# Designing a minibinder against a carbonic anhydrase

The target is a carbonic anhydrase from the Parcubacteria group, possibly a single domain of the protein. Its binding site spans helices, strands and loops, mixing charged side chains with hydrophobic ones.

Target sequence: MAPEEPSSHSCQAVVLHCIDFRFKKELDTYLNQRFPKGYDLISLAGSCMGLLSDEDHRKLLLEQFQISSRLHHPKTIALVQHEDCGAYGGSGAFRTPEEELEHQGQELQKASVLLKEHFSQHQIETYFIGLSGELVSM

The starting binder has 71 residues and meets the site with two helices: NNLSEAERIERIAEIEAELQVLYPEYAALAQELRDVYDRGDGEAAEERVKAAAYEVLIKIRPLDKELKALQ

Here is the predicted structure of the unmutated complex.
């Protein structure tokens, strides 16, 4: 008698990030180290802005998280914002790099609260990645 | 913190003066990096400018943290 079949299509995380190609290499390197057994990736211009600012984008993103959860059973949702994001007006919308970091941290926190209400069983991780290659765990 | 009000005011001014130099330095490197991407200069150029920008940023981060704690 075979044991209960293991979940062979499981991964460690589902990740939301922006389409901005400038950050893909550093982000991929980090994510492969953090989630070596695999992760689902959701790319949307503005990343967390889609959860916070647009009802249609929020609906689509929540559906993607639900599909990932159902099919691949990630225990972690990771949210990634980045420096100089065009959806936020670029770095020029902020007086200093610290003001930008603080603002994106606030966006990550708002998105975390929203996602926790829908996905209460998941761990939520929040990150900011800078033009310098800096990655900040928020 | 344990600083007197006079010491606190003086430390804030010192930090602000340092940031006044570092912020434009970072902004210039961030702009150079954007230009490197726009021109398509390649990975070697990207890595050089990223490293330079990072070296400035690691000076900014702790100063800003201290400044916020003093205010």
């Amino acid at each position: 008698m075979a044991p209960e079949e293991p979940s062979s299509h499981s991964c460690q995380a589902v990740v939301l990030h922006c389409i901005d190609f400038r950050f893909k290499k550093e982000l991929d390197t980090y994510l492969n180290q953090r989630f070596p057994k695999g992760y689902d990736l959701i790319s949307l211009a503005g990343s967390c802005m889609g959860l916070l600012s647009d009802e249609d984008h929020r609906k689509l993103l929540l559906e993607q998280f639900q599909i990932s959860s159902r099919l691949h059973h990630p225990k972690t949702i990771a949210l990634v914002q980045h420096e100089d994001c065009g959806a936020y007006g670029g770095s020029g919308a902020f007086r200093t790099p610290e003001e930008e970091l603080e603002h994106q941290g606030q966006e990550l926190q708002k998105a975390s609260v929203l996602l926790k209400e829908h996905f209460s069983q998941h761990q939520i991780e929040t990150y900011f990645i800078g033009l310098s290659g800096e990655l900040v765990s928020m | 913190n344990n600083l007197s009000e006079a010491e606190r005011i003086e430390r804030i001014a010192e930090i602000e003066a340092e940031l006044q130099v570092l912020y434009p330095e970072y902004a210039a490197l961030a702009q150079e990096l954007r230009d490197v991407y726009d021109r398509g200069d390649g990975e070697a150029a990207e890595e050089r400018v990223k490293a330079a920008a990072y070296e400035v940023l690691i000076k900014i981060r702790p100063l800003d943290k201290e400044l916020k704690a003093l205010q």

All structures and binding outcomes here are computed, not measured. Each design makes one swap in the reference, the best binder so far, and is compared with it.

## 1. Y26H

Tyr26, in the binder's first helix, hydrogen-bonds to target Glu83 and packs against both Glu83 and Pro97. With histidine there, the predicted affinity is lower than that of the reference.

His26 keeps only the Pro97 contact. Elsewhere, binder Leu57 gains contact with Pro97, while binder Arg34 loses its salt bridge to target Asp84. The shorter side chain probably cannot reach Glu83.

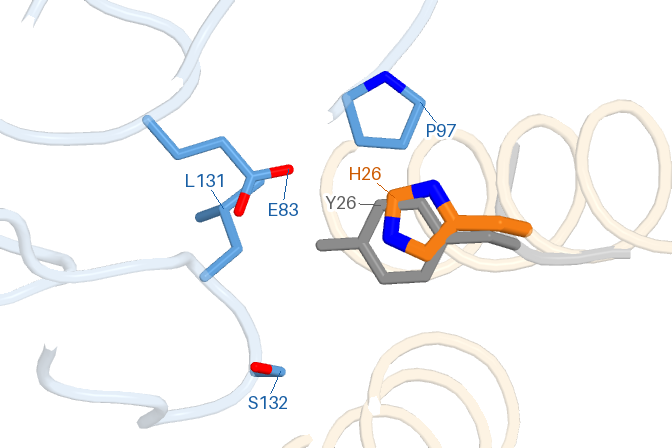
Y26H near target Glu83 and Pro97, with the old side chain in gray, the new one in orange and target residues in blue. The close-ups each come from a single predicted structure, whose polar contacts are dashed; only those that persist from model to model count as bonds in the text.

## 2. Y26L

Leucine now replaces the same tyrosine, the partner of target Glu83 and Pro97. With Y26L, predicted binding weakens sharply.

No reliable bound arrangement emerges. Leucine has neither a flat ring nor a hydrogen-bonding group, so hydrophobicity alone appears insufficient.

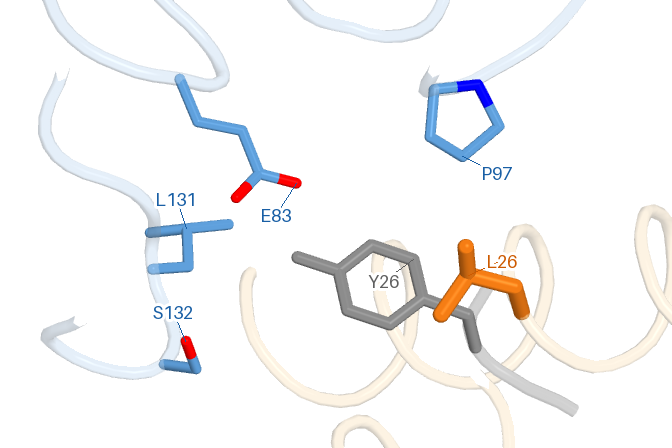
Y26L beside target Glu83 and Pro97.

## 3. L57H

Leu57, in the binder's second helix, rests against Glu134 on a target strand. When it becomes histidine, computed binding goes down.

His57 hydrogen-bonds to target Ser132 and Glu134. However, binder Tyr23 leaves target Thr96 and Pro97, and binder Tyr37 loses its hydrogen bond to the backbone of target Arg22. The bulky ring may shift the binder, costing more than its new contacts repay.

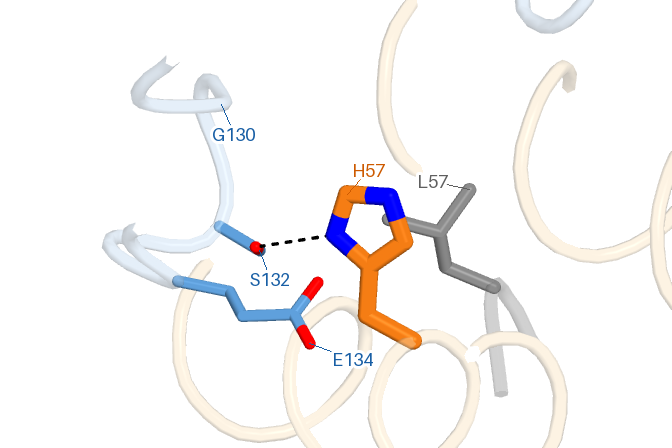
L57H with target Ser132 and Glu134.

## 4. Y26F

This swap removes only the hydroxyl of binder Tyr26, its hydrogen-bonding link to target Glu83. There is reason to expect that Y26F makes binding much weaker.

The complex cannot be modelled with confidence. Because the ring remains, the result suggests that a polar group matters beside this carboxylate.

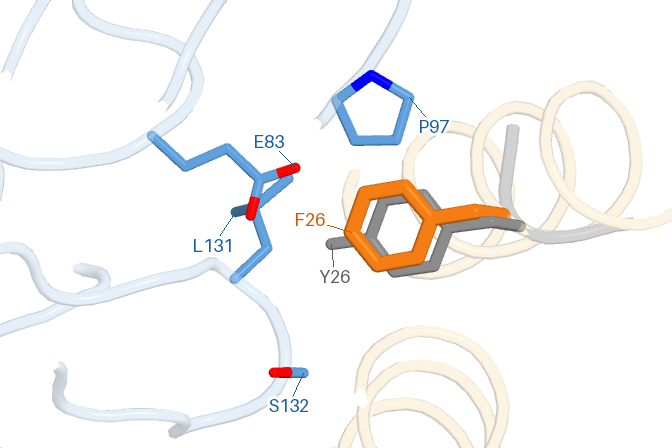
Y26F laid onto the reference pose, near target Glu83 and Pro97.

## 5. Y37K

Tyr37, in the binder's first helix, lies against target Phe21 and Arg22 and hydrogen-bonds to the Arg22 backbone. Y37K is predicted to weaken binding greatly.

No dependable pose is found. Lysine gives up the broad aromatic surface and would bring a positive charge near Arg22, either of which could be responsible.

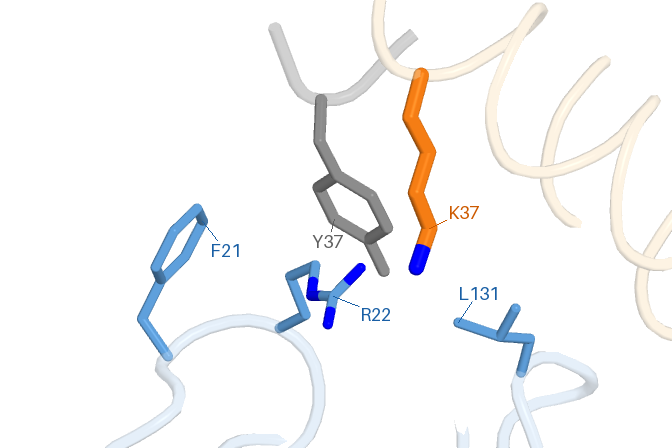
Y37K next to target Phe21 and Arg22.

## 6. R61Q

Arg61, in the binder's second helix, forms salt bridges with target Glu98 and Glu134 and touches Leu101. The R61Q variant's modelled affinity sinks far below the reference.

Its placement on the target is uncertain. Glutamine, shorter and neutral, presumably cannot span and compensate these acidic side chains as arginine does.

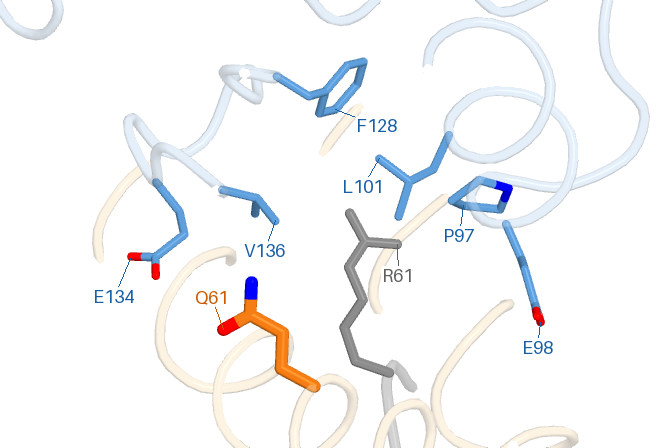
R61Q among target Glu98, Leu101 and Glu134.

## 7. Y26R

Arginine takes the place of binder Tyr26, against target Glu83 and Pro97. The variant's predicted affinity is far lower than that of the reference.

No convincing complex forms in the model, although arginine could in principle pair with Glu83. Taken together, the swaps here suggest a need for a ring with a well-placed polar group, which histidine partly supplies.

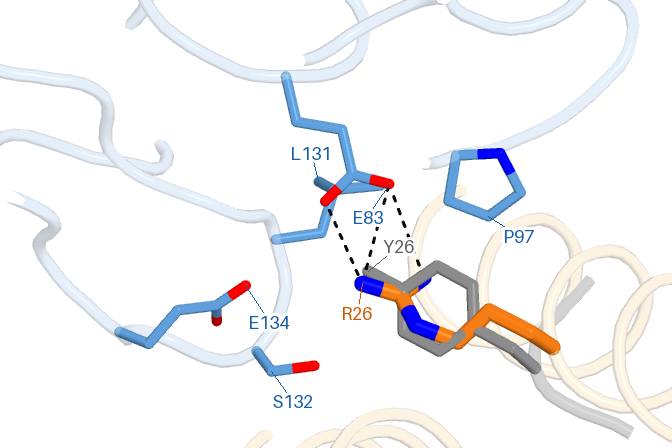
Y26R near target Glu83 and Pro97.

## 8. L57N

Binder Leu57, which packs against target Glu134, becomes the similarly sized but polar asparagine. With L57N, predicted binding holds about steady, and the reference is kept.

Asn57 hydrogen-bonds to target Ser132 and Glu134, but the binder loses Tyr23's packing on Thr96 and Pro97 and Arg34's salt bridge to Asp84. Gains and losses seem to cancel. As with histidine, added hydrogen bonds bring no net benefit.

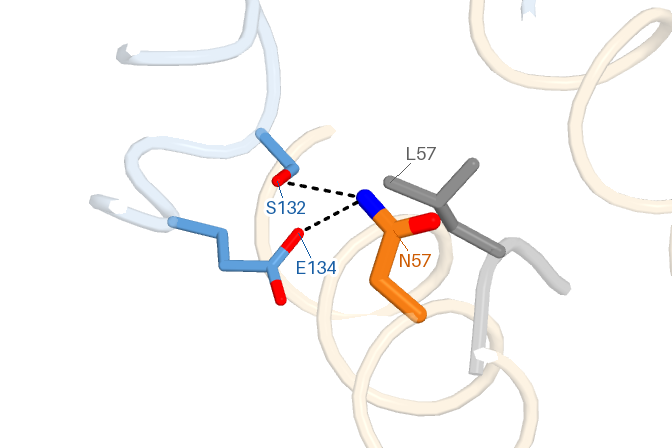
L57N with target Ser132 and Glu134.

## 9. K68E

Lys68, late in the binder's second helix, only grazes target Glu102. When glutamate reverses its charge, computed binding goes down.

Glu68 makes no lasting contact with the target. Charges act over a distance, so repulsion from target Glu98 and Glu102 is a plausible cause.

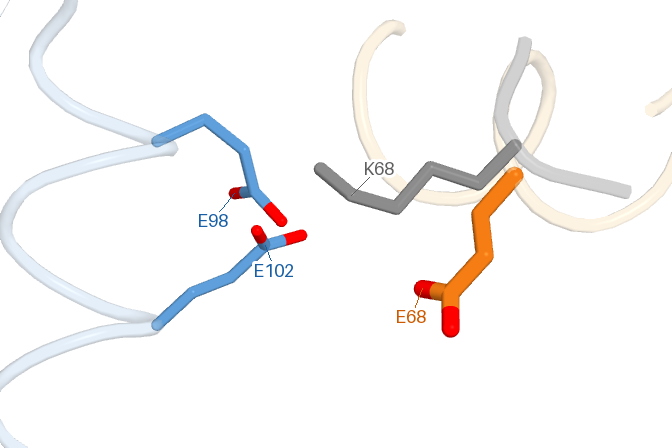
K68E with target Glu98 and Glu102.

## 10. A53M

Ala53, in the binder's second helix, touches Ser132 on a target loop. A53M is expected to make binding neither appreciably stronger nor weaker, so alanine stays.

Met53 keeps that contact and also reaches target Leu131. There seems to be room for a longer side chain, but little reward for filling it.

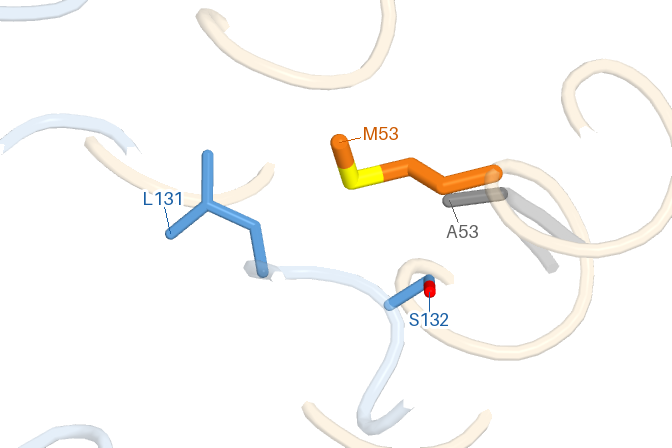
A53M beside target Leu131 and Ser132.

## 11. E47Q

Glu47, in the binder's second helix, forms a salt bridge with target Lys25 but also lies near the like-charged Glu26. E47Q weakens predicted binding.

Gln47 loses the salt bridge and merely brushes Glu26. In this reference, the attraction to Lys25 apparently outweighs the neighboring repulsion.

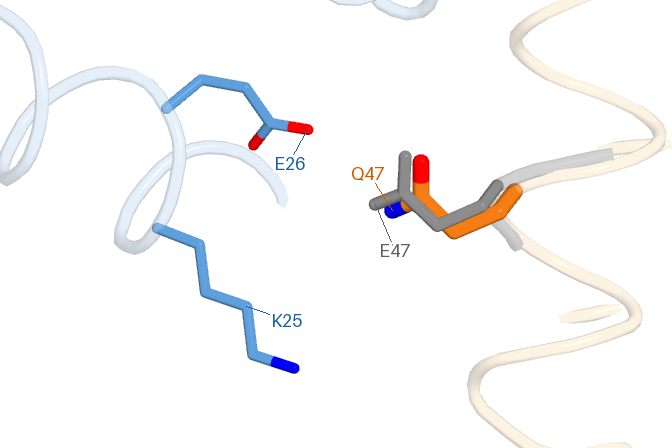
E47Q near target Lys25 and Glu26.

## 12. K50E

Lys50, a helical turn further along the binder, pairs with target Glu26 and packs against Ser132. The K50E variant's affinity is predicted to fall well below the reference.

No trustworthy pose results. The swap probably turns attraction into repulsion, placing another carboxylate near Glu26 alongside binder Glu47.

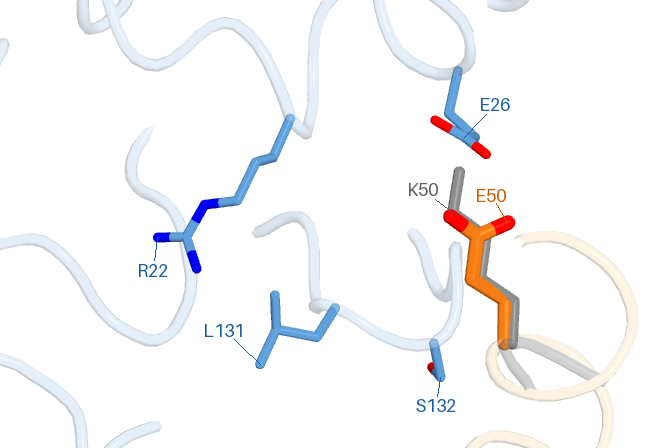
K50E laid onto the reference pose, near target Glu26 and Ser132.

## 13. L33Y

Leu33, in the binder's first helix, makes hydrophobic contact with target Leu131. With tyrosine there, the computed affinity is much lower than that of the reference.

The binder finds no well-defined position. A large, rigid ring may not fit the space that leucine occupies.

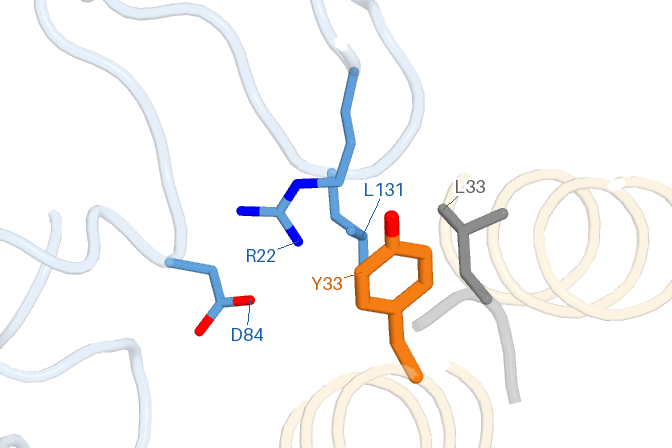
L33Y with target Arg22, Asp84 and Leu131.

## 14. D64G

Asp64, in the binder's second helix, presses against target Glu98, bringing like charges together. With D64G, predicted binding improves, and this design becomes the reference.

Gly64 scarcely contacts Glu98. Glycine usually destabilizes a helix, but relief of the repulsion probably dominates here. Unlike Glu47, the removed aspartate had no salt bridge to the target to offset that cost.

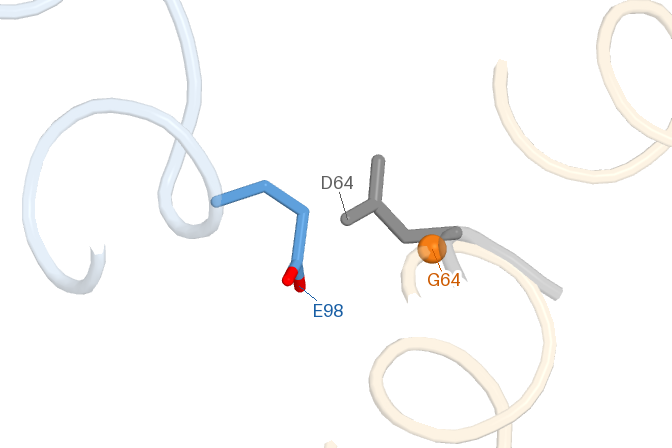
D64G opposite target Glu98.

## 15. Y23F

In the new reference, Tyr23 of the binder's first helix lies against target Thr96, Pro97 and Glu98. When Y23F removes its hydroxyl, modelled binding drops steeply.

Phe23 keeps Thr96 and Pro97 but loses Glu98. The hydroxyl seems important, although it showed no hydrogen bond to the target, and the contacts do not explain so large a drop.

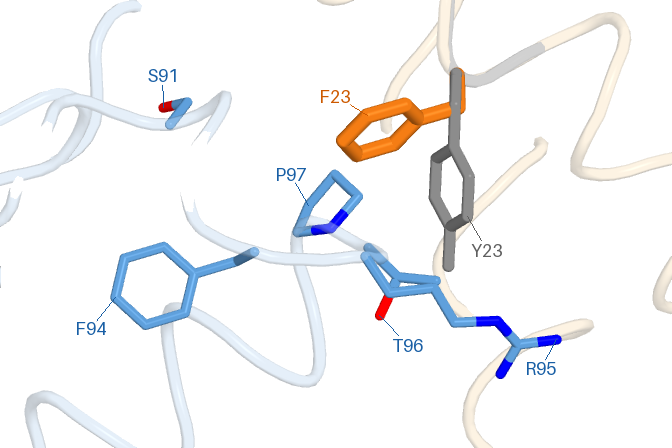
Y23F near target Thr96 and Pro97, with the old binder laid onto the new pose.

## 16. L57V

Binder Leu57, still against target Glu134, becomes valine. There is reason to expect that L57V makes binding stronger, and it joins D64G in the reference.

Val57 touches the same residue, so the contacts offer no explanation. Size may matter: the bulkier histidine fares worse than leucine, asparagine about the same and the shorter valine better, though only valine is tested alongside Gly64.

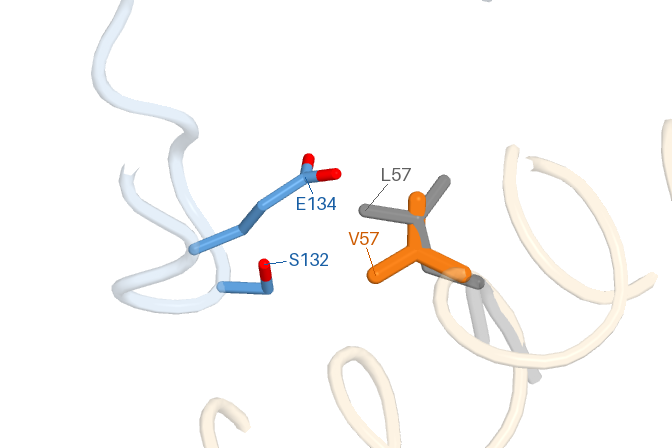
L57V with target Ser132 and Glu134.

## 17. L33F

Phenylalanine replaces binder Leu33, the partner of target Leu131. L33F is predicted to weaken binding severely.

Again no bound arrangement can be assigned confidently. Since tyrosine behaves likewise, the likely obstacle is the ring's bulk rather than a hydroxyl.

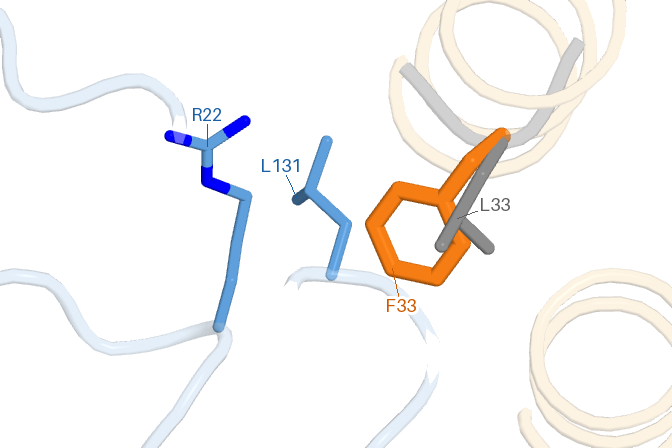
L33F laid onto the reference pose, near target Arg22 and Leu131.

## What the target wants

The best design is L57V + D64G: NNLSEAERIERIAEIEAELQVLYPEYAALAQELRDVYDRGDGEAAEERVKAAAYEVVIKIRPLGKELKALQ

Its interface is modelled with confidence, and its predicted binding is far better than that of the starting binder. Binder Lys68 now forms a salt bridge with target Glu102, while Glu47 no longer forms one with Lys25.

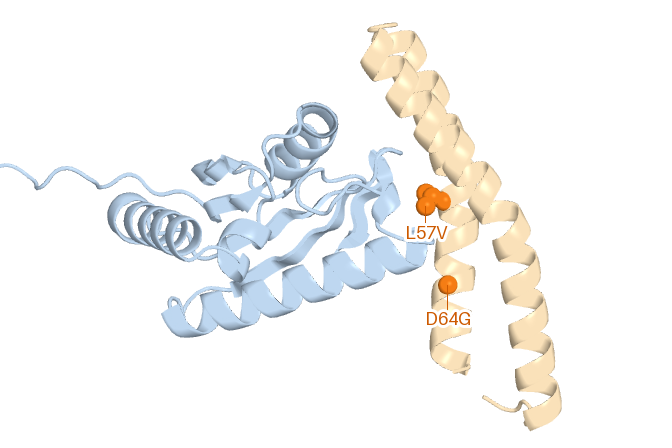
The final complex, with the target in pale blue, the binder in pale orange and the changed side chains of L57V + D64G as orange spheres.

On the binder's first helix, the predictions favor tyrosine at position 23 against target Thr96 through Glu98, at 26 against Glu83 and Pro97, and at 37 against Phe21 and Arg22. Position 33 prefers leucine against target Leu131.

On the second helix, they favor positive charges facing the target's glutamates: Lys50 for Glu26, Arg61 for Glu98 and Glu134, and Lys68 for Glu102. Glutamate is preferred to glutamine at 47, at least in the starting binder. Compact valine suits 57, glycine beats aspartate at 64, and 53 accepts alanine or methionine.

The predictions argue against rings at 33 or 57, against removing the hydroxyls at 23 and 26, and against acidic side chains at 50, 64 or 68, where the target is already negative.